Tuning a minibinder against a thioredoxin domain-containing protein

The starting design is an 82-residue minibinder that lays its third and fifth helices across a mostly helical patch of a thioredoxin domain-containing protein from Thermoactinomycetaceae. All structures and binding effects here are a model's plausible guesses, not measurements.

Target: MKAPDFSLPDLNGNIHQLSDYQGRIVWLEFWTTWCAACQESLAKKEIFYRSLKTNQVAFLTIHVSGREPDPDRVYQFVQEAGFHFPVLRDHGTRTYDAYRLSSVPTDVLITPNGEIHGIYDETAPFTTVIQELGALLSRESF

Starting binder: MSDELVDEILELAKKGETKKAKKLLKKHGYSDPNAFVIINIARILVDNFGEKTAREMLKDLIETGKLDEAFDKIVELRQKKQ

In silico complex, binder last:
Amino acid sequence: MKAPDFSLPDLNGNIHQLSDYQGRIVWLEFWTTWCAACQESLAKKEIFYRSLKTNQVAFLTIHVSGREPDPDRVYQFVQEAGFHFPVLRDHGTRTYDAYRLSSVPTDVLITPNGEIHGIYDETAPFTTVIQELGALLSRESF
Amino acid sequence: MSDELVDEILELAKKGETKKAKKLLKKHGYSDPNAFVIINIARILVDNFGEKTAREMLKDLIETGKLDEAFDKIVELRQKKQ
């Protein structure tokens, strides 16, 4: 299934399009600032992302601004948390809805050719997502 | 056996020899996905903790196979250093 494209600004105003990442595995996480499970997931991702030494994986997070009481809190939240991964701002829930998601946190793994490999909600252990990432990296096709 | 494997994996992790570490783990019966997780945990341990702690935590992971518990403990210990 083809992953829905997006064109979203990060917190510095730089535009990221999913199509810019063709040829790389894309790992998305959808989240909100009030979500305790999101905060736990992002802390694990921060440690993992800082230790990941490959250019074959793009880790991008999508802040679901339309599910926030005050969407602009994301700026201070990220500054205080010290995240080093990109934080993209959804246009309301537009991207969240295009991926047909029903909860946060939700991780999406996207193949180098833009196909959804899997969608993992909060019931999936973190290591399950990492195991699937490793399987994608082992494919000789890229 | 586990002591030797742990030491070799940590040394390869320090050197960034991910491909060699994967081969070593597969030789010891780990699947590709599990080997990837273990290698990345080893790199996190080397990057964030002292050698004794990294060795003890990787040894525990190798002996128990409890991948999620290893990540949870890393996060917990990182937060306590604050």

The binder's Phe36 rests on target Ile130, Leu133, Gly134 and Leu137, and its Phe71 meets target Phe126. Around them, binder Asn34, Asp68 and Asp72 make polar contacts with target Gln131, Thr127 and Lys44, respectively. Each trial alters the current lead, the best binder so far. Residues belong to the binder unless marked as the target's.

1. Q: Asp47 grazes target Ser51, and Gln79 has no lasting contact. What do D47E and Q79F do? A: They are predicted to boost binding and are kept. Glu47 hydrogen-bonds to target Ser51, and Phe79 meets target Ala43. Longer reach and added nonpolar contact may both help.

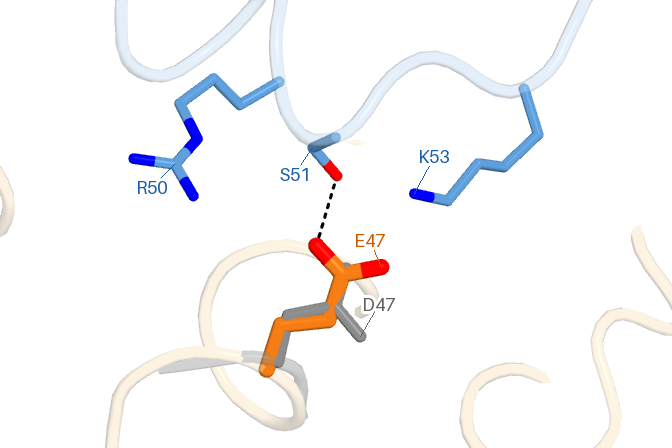
D47E beside target Ser51 and Lys53, with the old side chain gray, the new one orange and target residues blue. Here and below, any dashes link polar atoms that lie close in one sampled model; the discussion ignores those that don't recur across predictions.

2. Q: Arg43 hydrogen-bonds to the backbone of target Ser51, and Asp68 to the backbone and side chain of target Thr127. How do R43Y and D68Y fare? A: The variant greatly underperforms in silico and is dropped. No reliable pose emerges; a bulky ring probably cannot reproduce Asp68's hydrogen bonds.

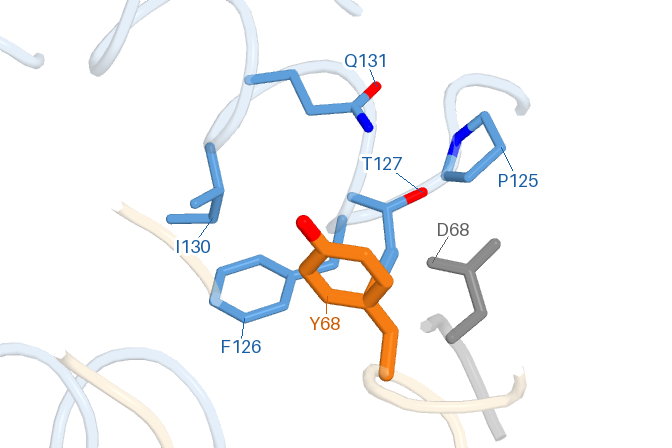
D68Y near target Pro125, Phe126 and Thr127.

3. Q: Val37 touches target Thr127, Ile130 and Gln131, while Asp68 bonds to that threonine. What follows from V37P and D68I? A: This is a far poorer predicted binder, with no dependable placement, and is discarded. Proline may distort helix 3, and isoleucine's side chain cannot hydrogen-bond.

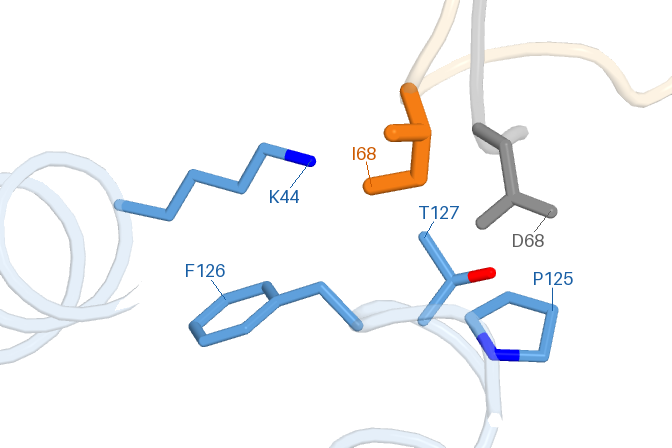
D68I, overlaid on the earlier design's pose, near target Pro125 and Thr127.

4. Q: Asn34 hydrogen-bonds to target Gln131, and Phe71 lies against target Lys44, Phe48 and Phe126. What about N34T and F71Y? A: They are predicted to diminish binding and are dropped. Thr34 keeps the bond, while Tyr71 trades target Phe48 for target Thr127 and Ile130. Its hydroxyl may suit this greasy patch poorly.

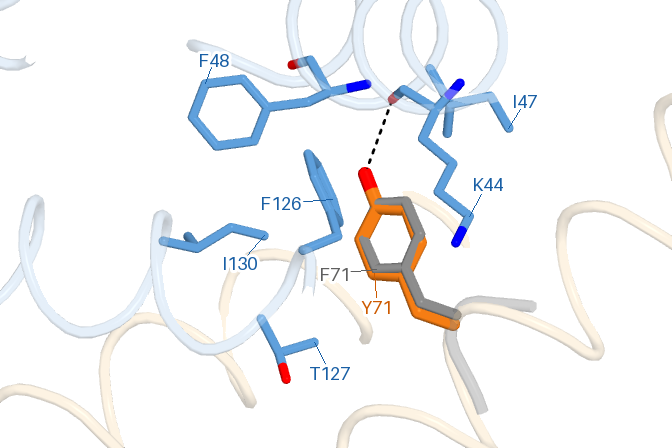
F71Y among target Lys44, Phe48, Phe126 and Ile130.

5. Q: Pro33 and Val37 both touch target Gln131, and the valine also meets target Thr127 and Ile130. How do P33H and V37M compare? A: They underperform badly in silico, so the current lead stands. There is no trustworthy pose, but methionine may be too large for position 37.

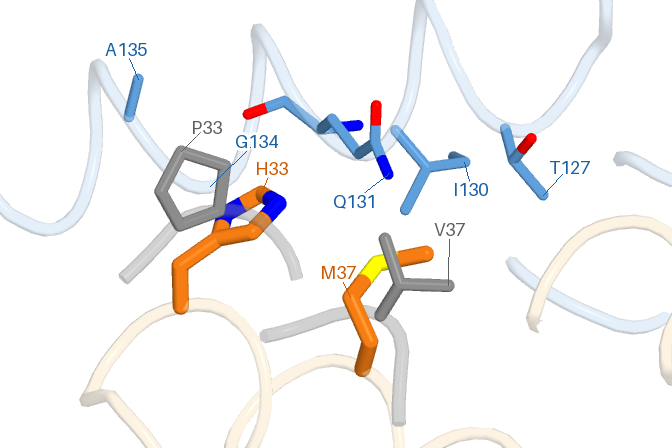
V37M and P33H near target Ile130, Gln131 and Gly134.

6. Q: Arg43 and Glu47 both hydrogen-bond to target Ser51. What happens with R43E and E47L? A: Predicted binding diminishes sharply, and neither is kept. Both bonds vanish, although Asn40 gains one to that serine. Losing the original pair plausibly outweighs the gain.

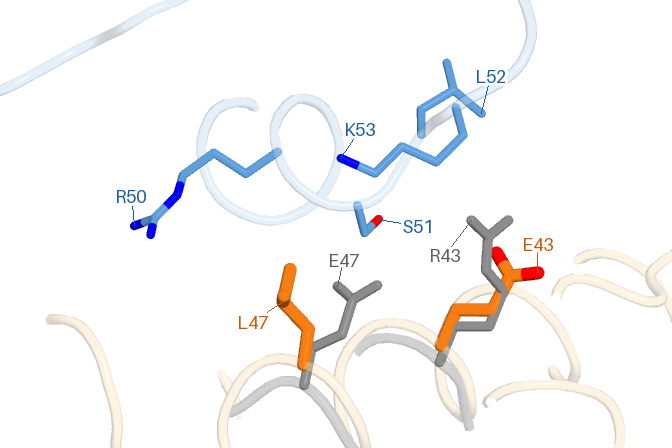
E47L and R43E beside target Ser51 and Lys53.

7. Q: Asn40 touches target Phe48, and Ile44 touches target Ile47, Phe48 and Ser51. What do N40L and I44L bring? A: The result is a poorer predicted binder and is set aside. Leu40 adds target Ile130, but Leu44 retains only target Ser51, and Phe36 loses target Phe48. Shape seems to matter more than extra hydrophobicity.

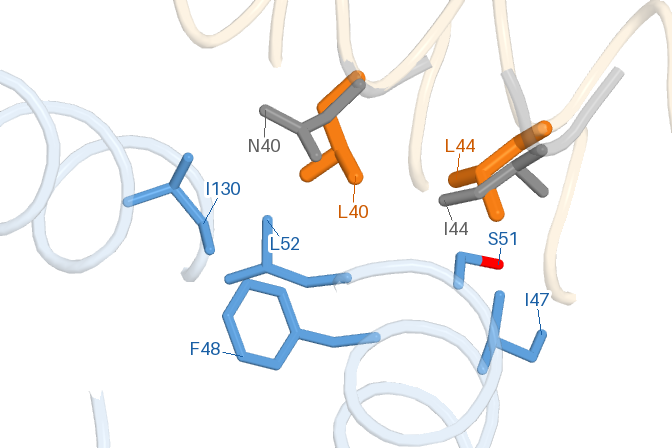
N40L and I44L near target Ile47, Phe48 and Ser51.

8. Q: Pro33 rests on target Gln131, and Leu67 on target Thr127. How do P33G and L67F fare? A: The variant outperforms the current lead in silico and succeeds it. Phe67 spans both target residues, Gly33 makes only faint contact, and Asp32 reaches target Ser138, though Val75 and Phe79 each lose a contact. The ring's broader coverage may contribute.

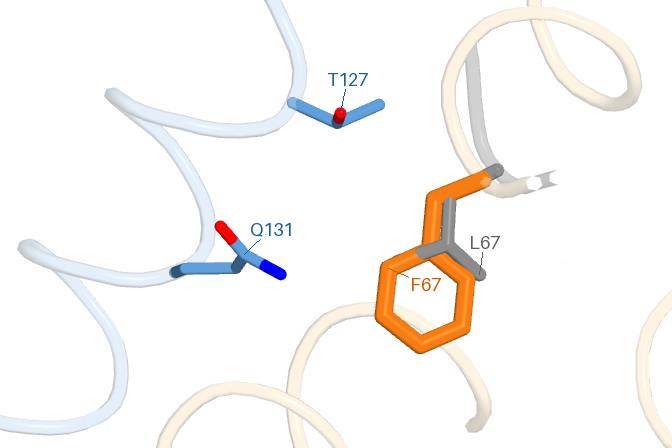
L67F beside target Thr127 and Gln131.

9. Q: Asn40 lies on target Phe48, and Arg43 now on target Lys53. What comes of N40D and R43M? A: They are predicted to diminish binding greatly and are discarded. Asp40 hydrogen-bonds to target Ser51 instead, and Met43 only brushes the lysine. Placing a charge near target Phe48 may be costly.

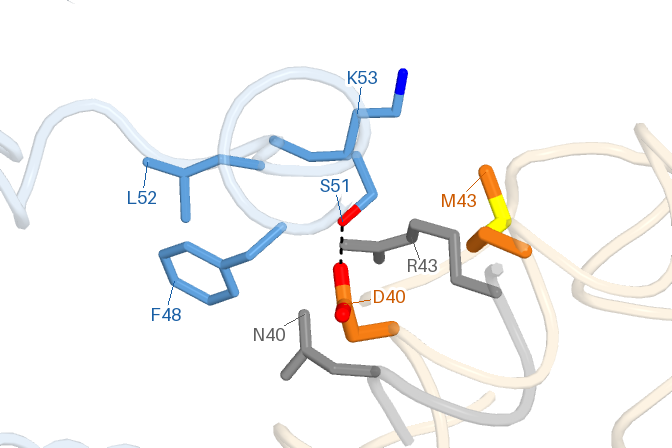
N40D and R43M near target Phe48, Ser51 and Lys53.

10. Q: Gly33 skims target Gln131, Gly134 and Ala135, while Phe67 covers target Thr127 and Gln131. What about G33T and F67T? A: This much poorer predicted binder is dropped. Thr33 meets target Gln131, but Thr67 hardly reaches the target. Asp32, Phe36 and Asp68 lose contacts as the far end of helix 5 gains some, suggesting that the binder tilts.

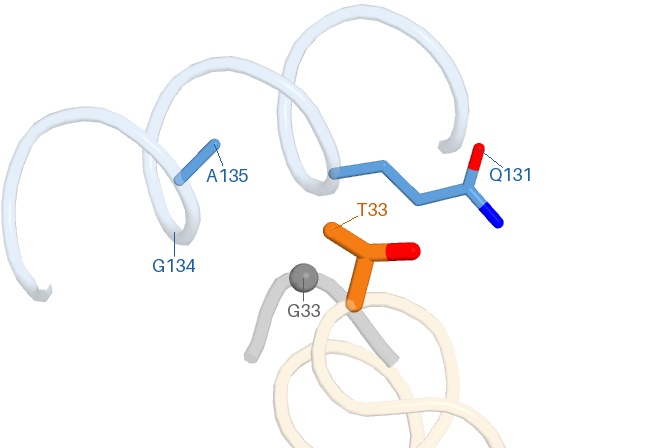
G33T near target Gln131, Gly134 and Ala135.

11. Q: Phe67 covers target Thr127 and Gln131, and Phe79 now touches target Ile47. What do F67Y and Q79's return through F79Q do? A: Predicted binding is about level, and the current lead stays. Tyr67 keeps target Thr127. Gln79 makes no lasting contact, but Arg78 picks up target Ile47, perhaps compensating.

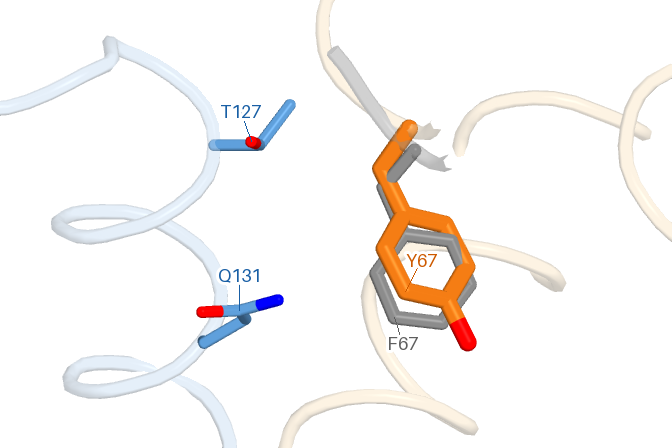
F67Y beside target Thr127 and Gln131.

12. Q: Leu12 has no regular target contact, and Arg43 leans on target Lys53. How do L12Y and R43I compare? A: They give a better predicted binder and carry forward. Ile43 touches target Ser51 and Lys53, and Glu47 gains a salt bridge to that lysine, though Ile44 loses the serine. Tyr12 stays off the interface, so the likelier cause is a compact, uncharged residue beside the new ion pair.

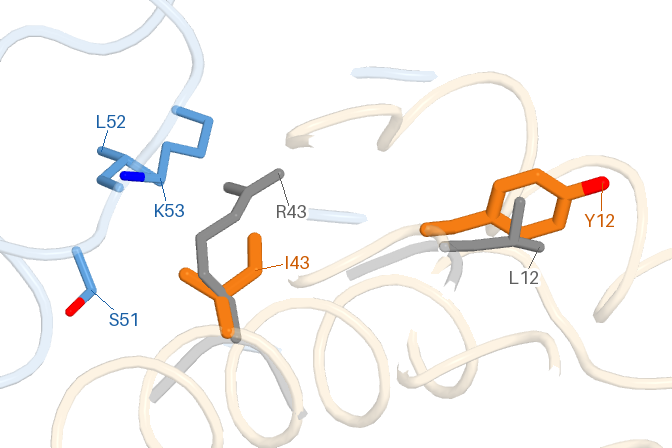
R43I and L12Y, with target Ser51, Leu52 and Lys53.

13. Q: Phe36 nestles among target Phe48, Ile130, Leu133, Gly134 and Leu137, and Ile44 meets target Ile47. What follows from F36G and I44E? A: The variant underperforms severely in silico and is discarded. It cannot be placed reliably, probably because one replacement empties a hydrophobic pocket and the other sets a charge against nonpolar surface.

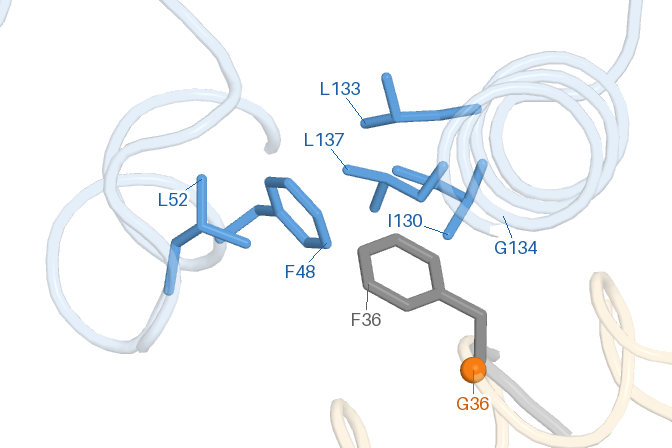
F36G, overlaid on the earlier design's pose, among target Phe48, Ile130, Leu133 and Leu137.

14. Q: Gly33 lightly touches target Gln131, Gly134 and Ala135, and Phe71 contacts target Lys44, Ile47 and Phe126. What happens with G33Q and F71M? A: The variant roughly matches the current lead in silico and is not adopted. Gln33 settles on target Gln131 and Ala135, while Met71 keeps only target Phe126. Gain and loss may cancel.

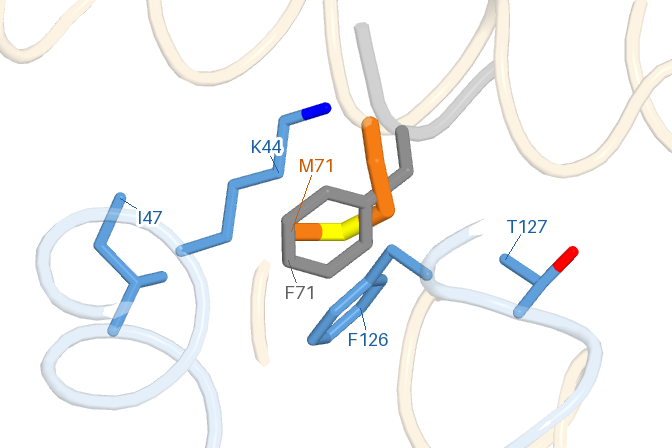
F71M near target Lys44, Ile47 and Phe126.

15. Q: Asn34 hydrogen-bonds to target Gln131, and Val37 presses on target Thr127, Ile130 and Gln131. What do N34D and V37A bring? A: They are predicted to boost binding and are kept. Asp34 preserves the bond, while Ala37 scarcely touches the target. Phe36 gains target Leu52 and Phe71 gains target Thr127, though Asp68 loses contacts with target Phe126 and Thr127. The smaller alanine may let both rings seat more closely.

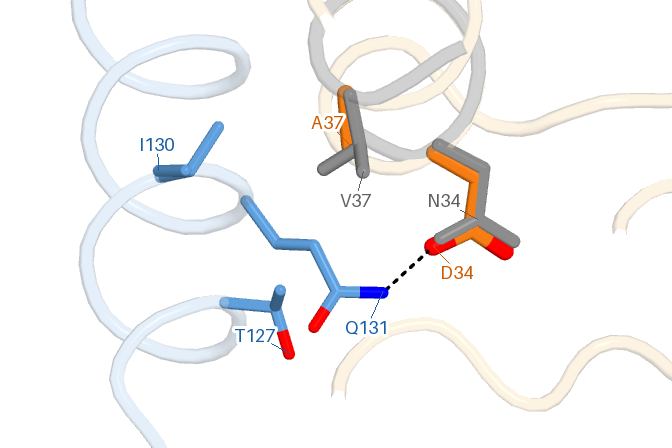
V37A and N34D near target Thr127, Ile130 and Gln131.

16. Q: Thr18 touches target Lys53, and Asp68 now only target Pro125. How do T18D and D68E fare? A: Predicted binding is essentially unchanged, so the current lead remains. Asp18 only grazes target Lys53, while Glu68 forms a salt bridge with target Lys44 and hydrogen bonds with target Phe126 and Thr127. The contacts do not explain the lack of gain.

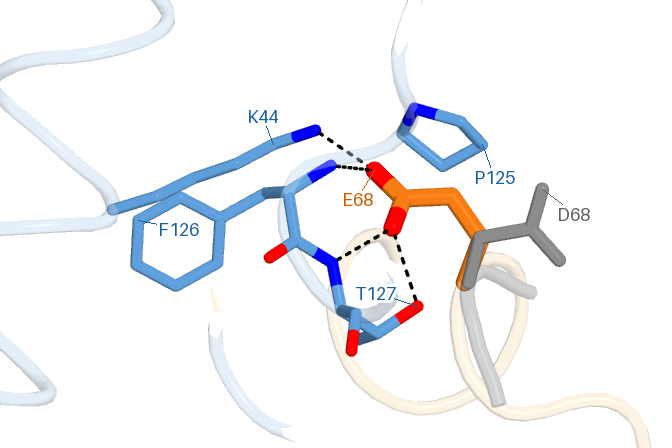
D68E among target Lys44, Pro125, Phe126 and Thr127.

The best design comes from trial 15. It carries L12Y, P33G, N34D, V37A, R43I, D47E, L67F and Q79F, and is a far better predicted binder than the start, with a confidently modelled interface.

Final binder: MSDELVDEILEYAKKGETKKAKKLLKKHGYSDGDAFAIINIAIILVENFGEKTAREMLKDLIETGKFDEAFDKIVELRFKKQ

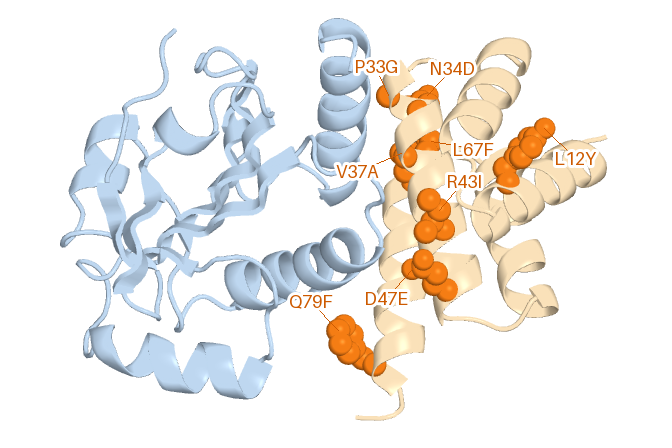
The final complex, with the target pale blue, the binder pale orange and side chains that differ from the start as orange spheres.

The predictions favor a hydrophobic center on helices 3 and 5. Phe36 fills the pocket around target Phe48 and Ile130, Phe71 lies on target Phe126, and Ile44 meets target Ile47. Around this center they favor an aromatic ring at 67, a small residue at 37, asparagine at 40 and isoleucine at 43. At the polar rim, they favor a hydrogen-bonding residue at 34 for target Gln131, glutamate at 47 for target Ser51 and Lys53, and an acidic residue at 68.

Because replacements come in pairs, each single-position preference is an inference. With that caution, the predictions argue against removing the rings at 36 or 67, acids or leucine at 40 or 44, proline or methionine at 37, tyrosine at 71, and hydrophobic side chains in place of the acids at 47 and 68.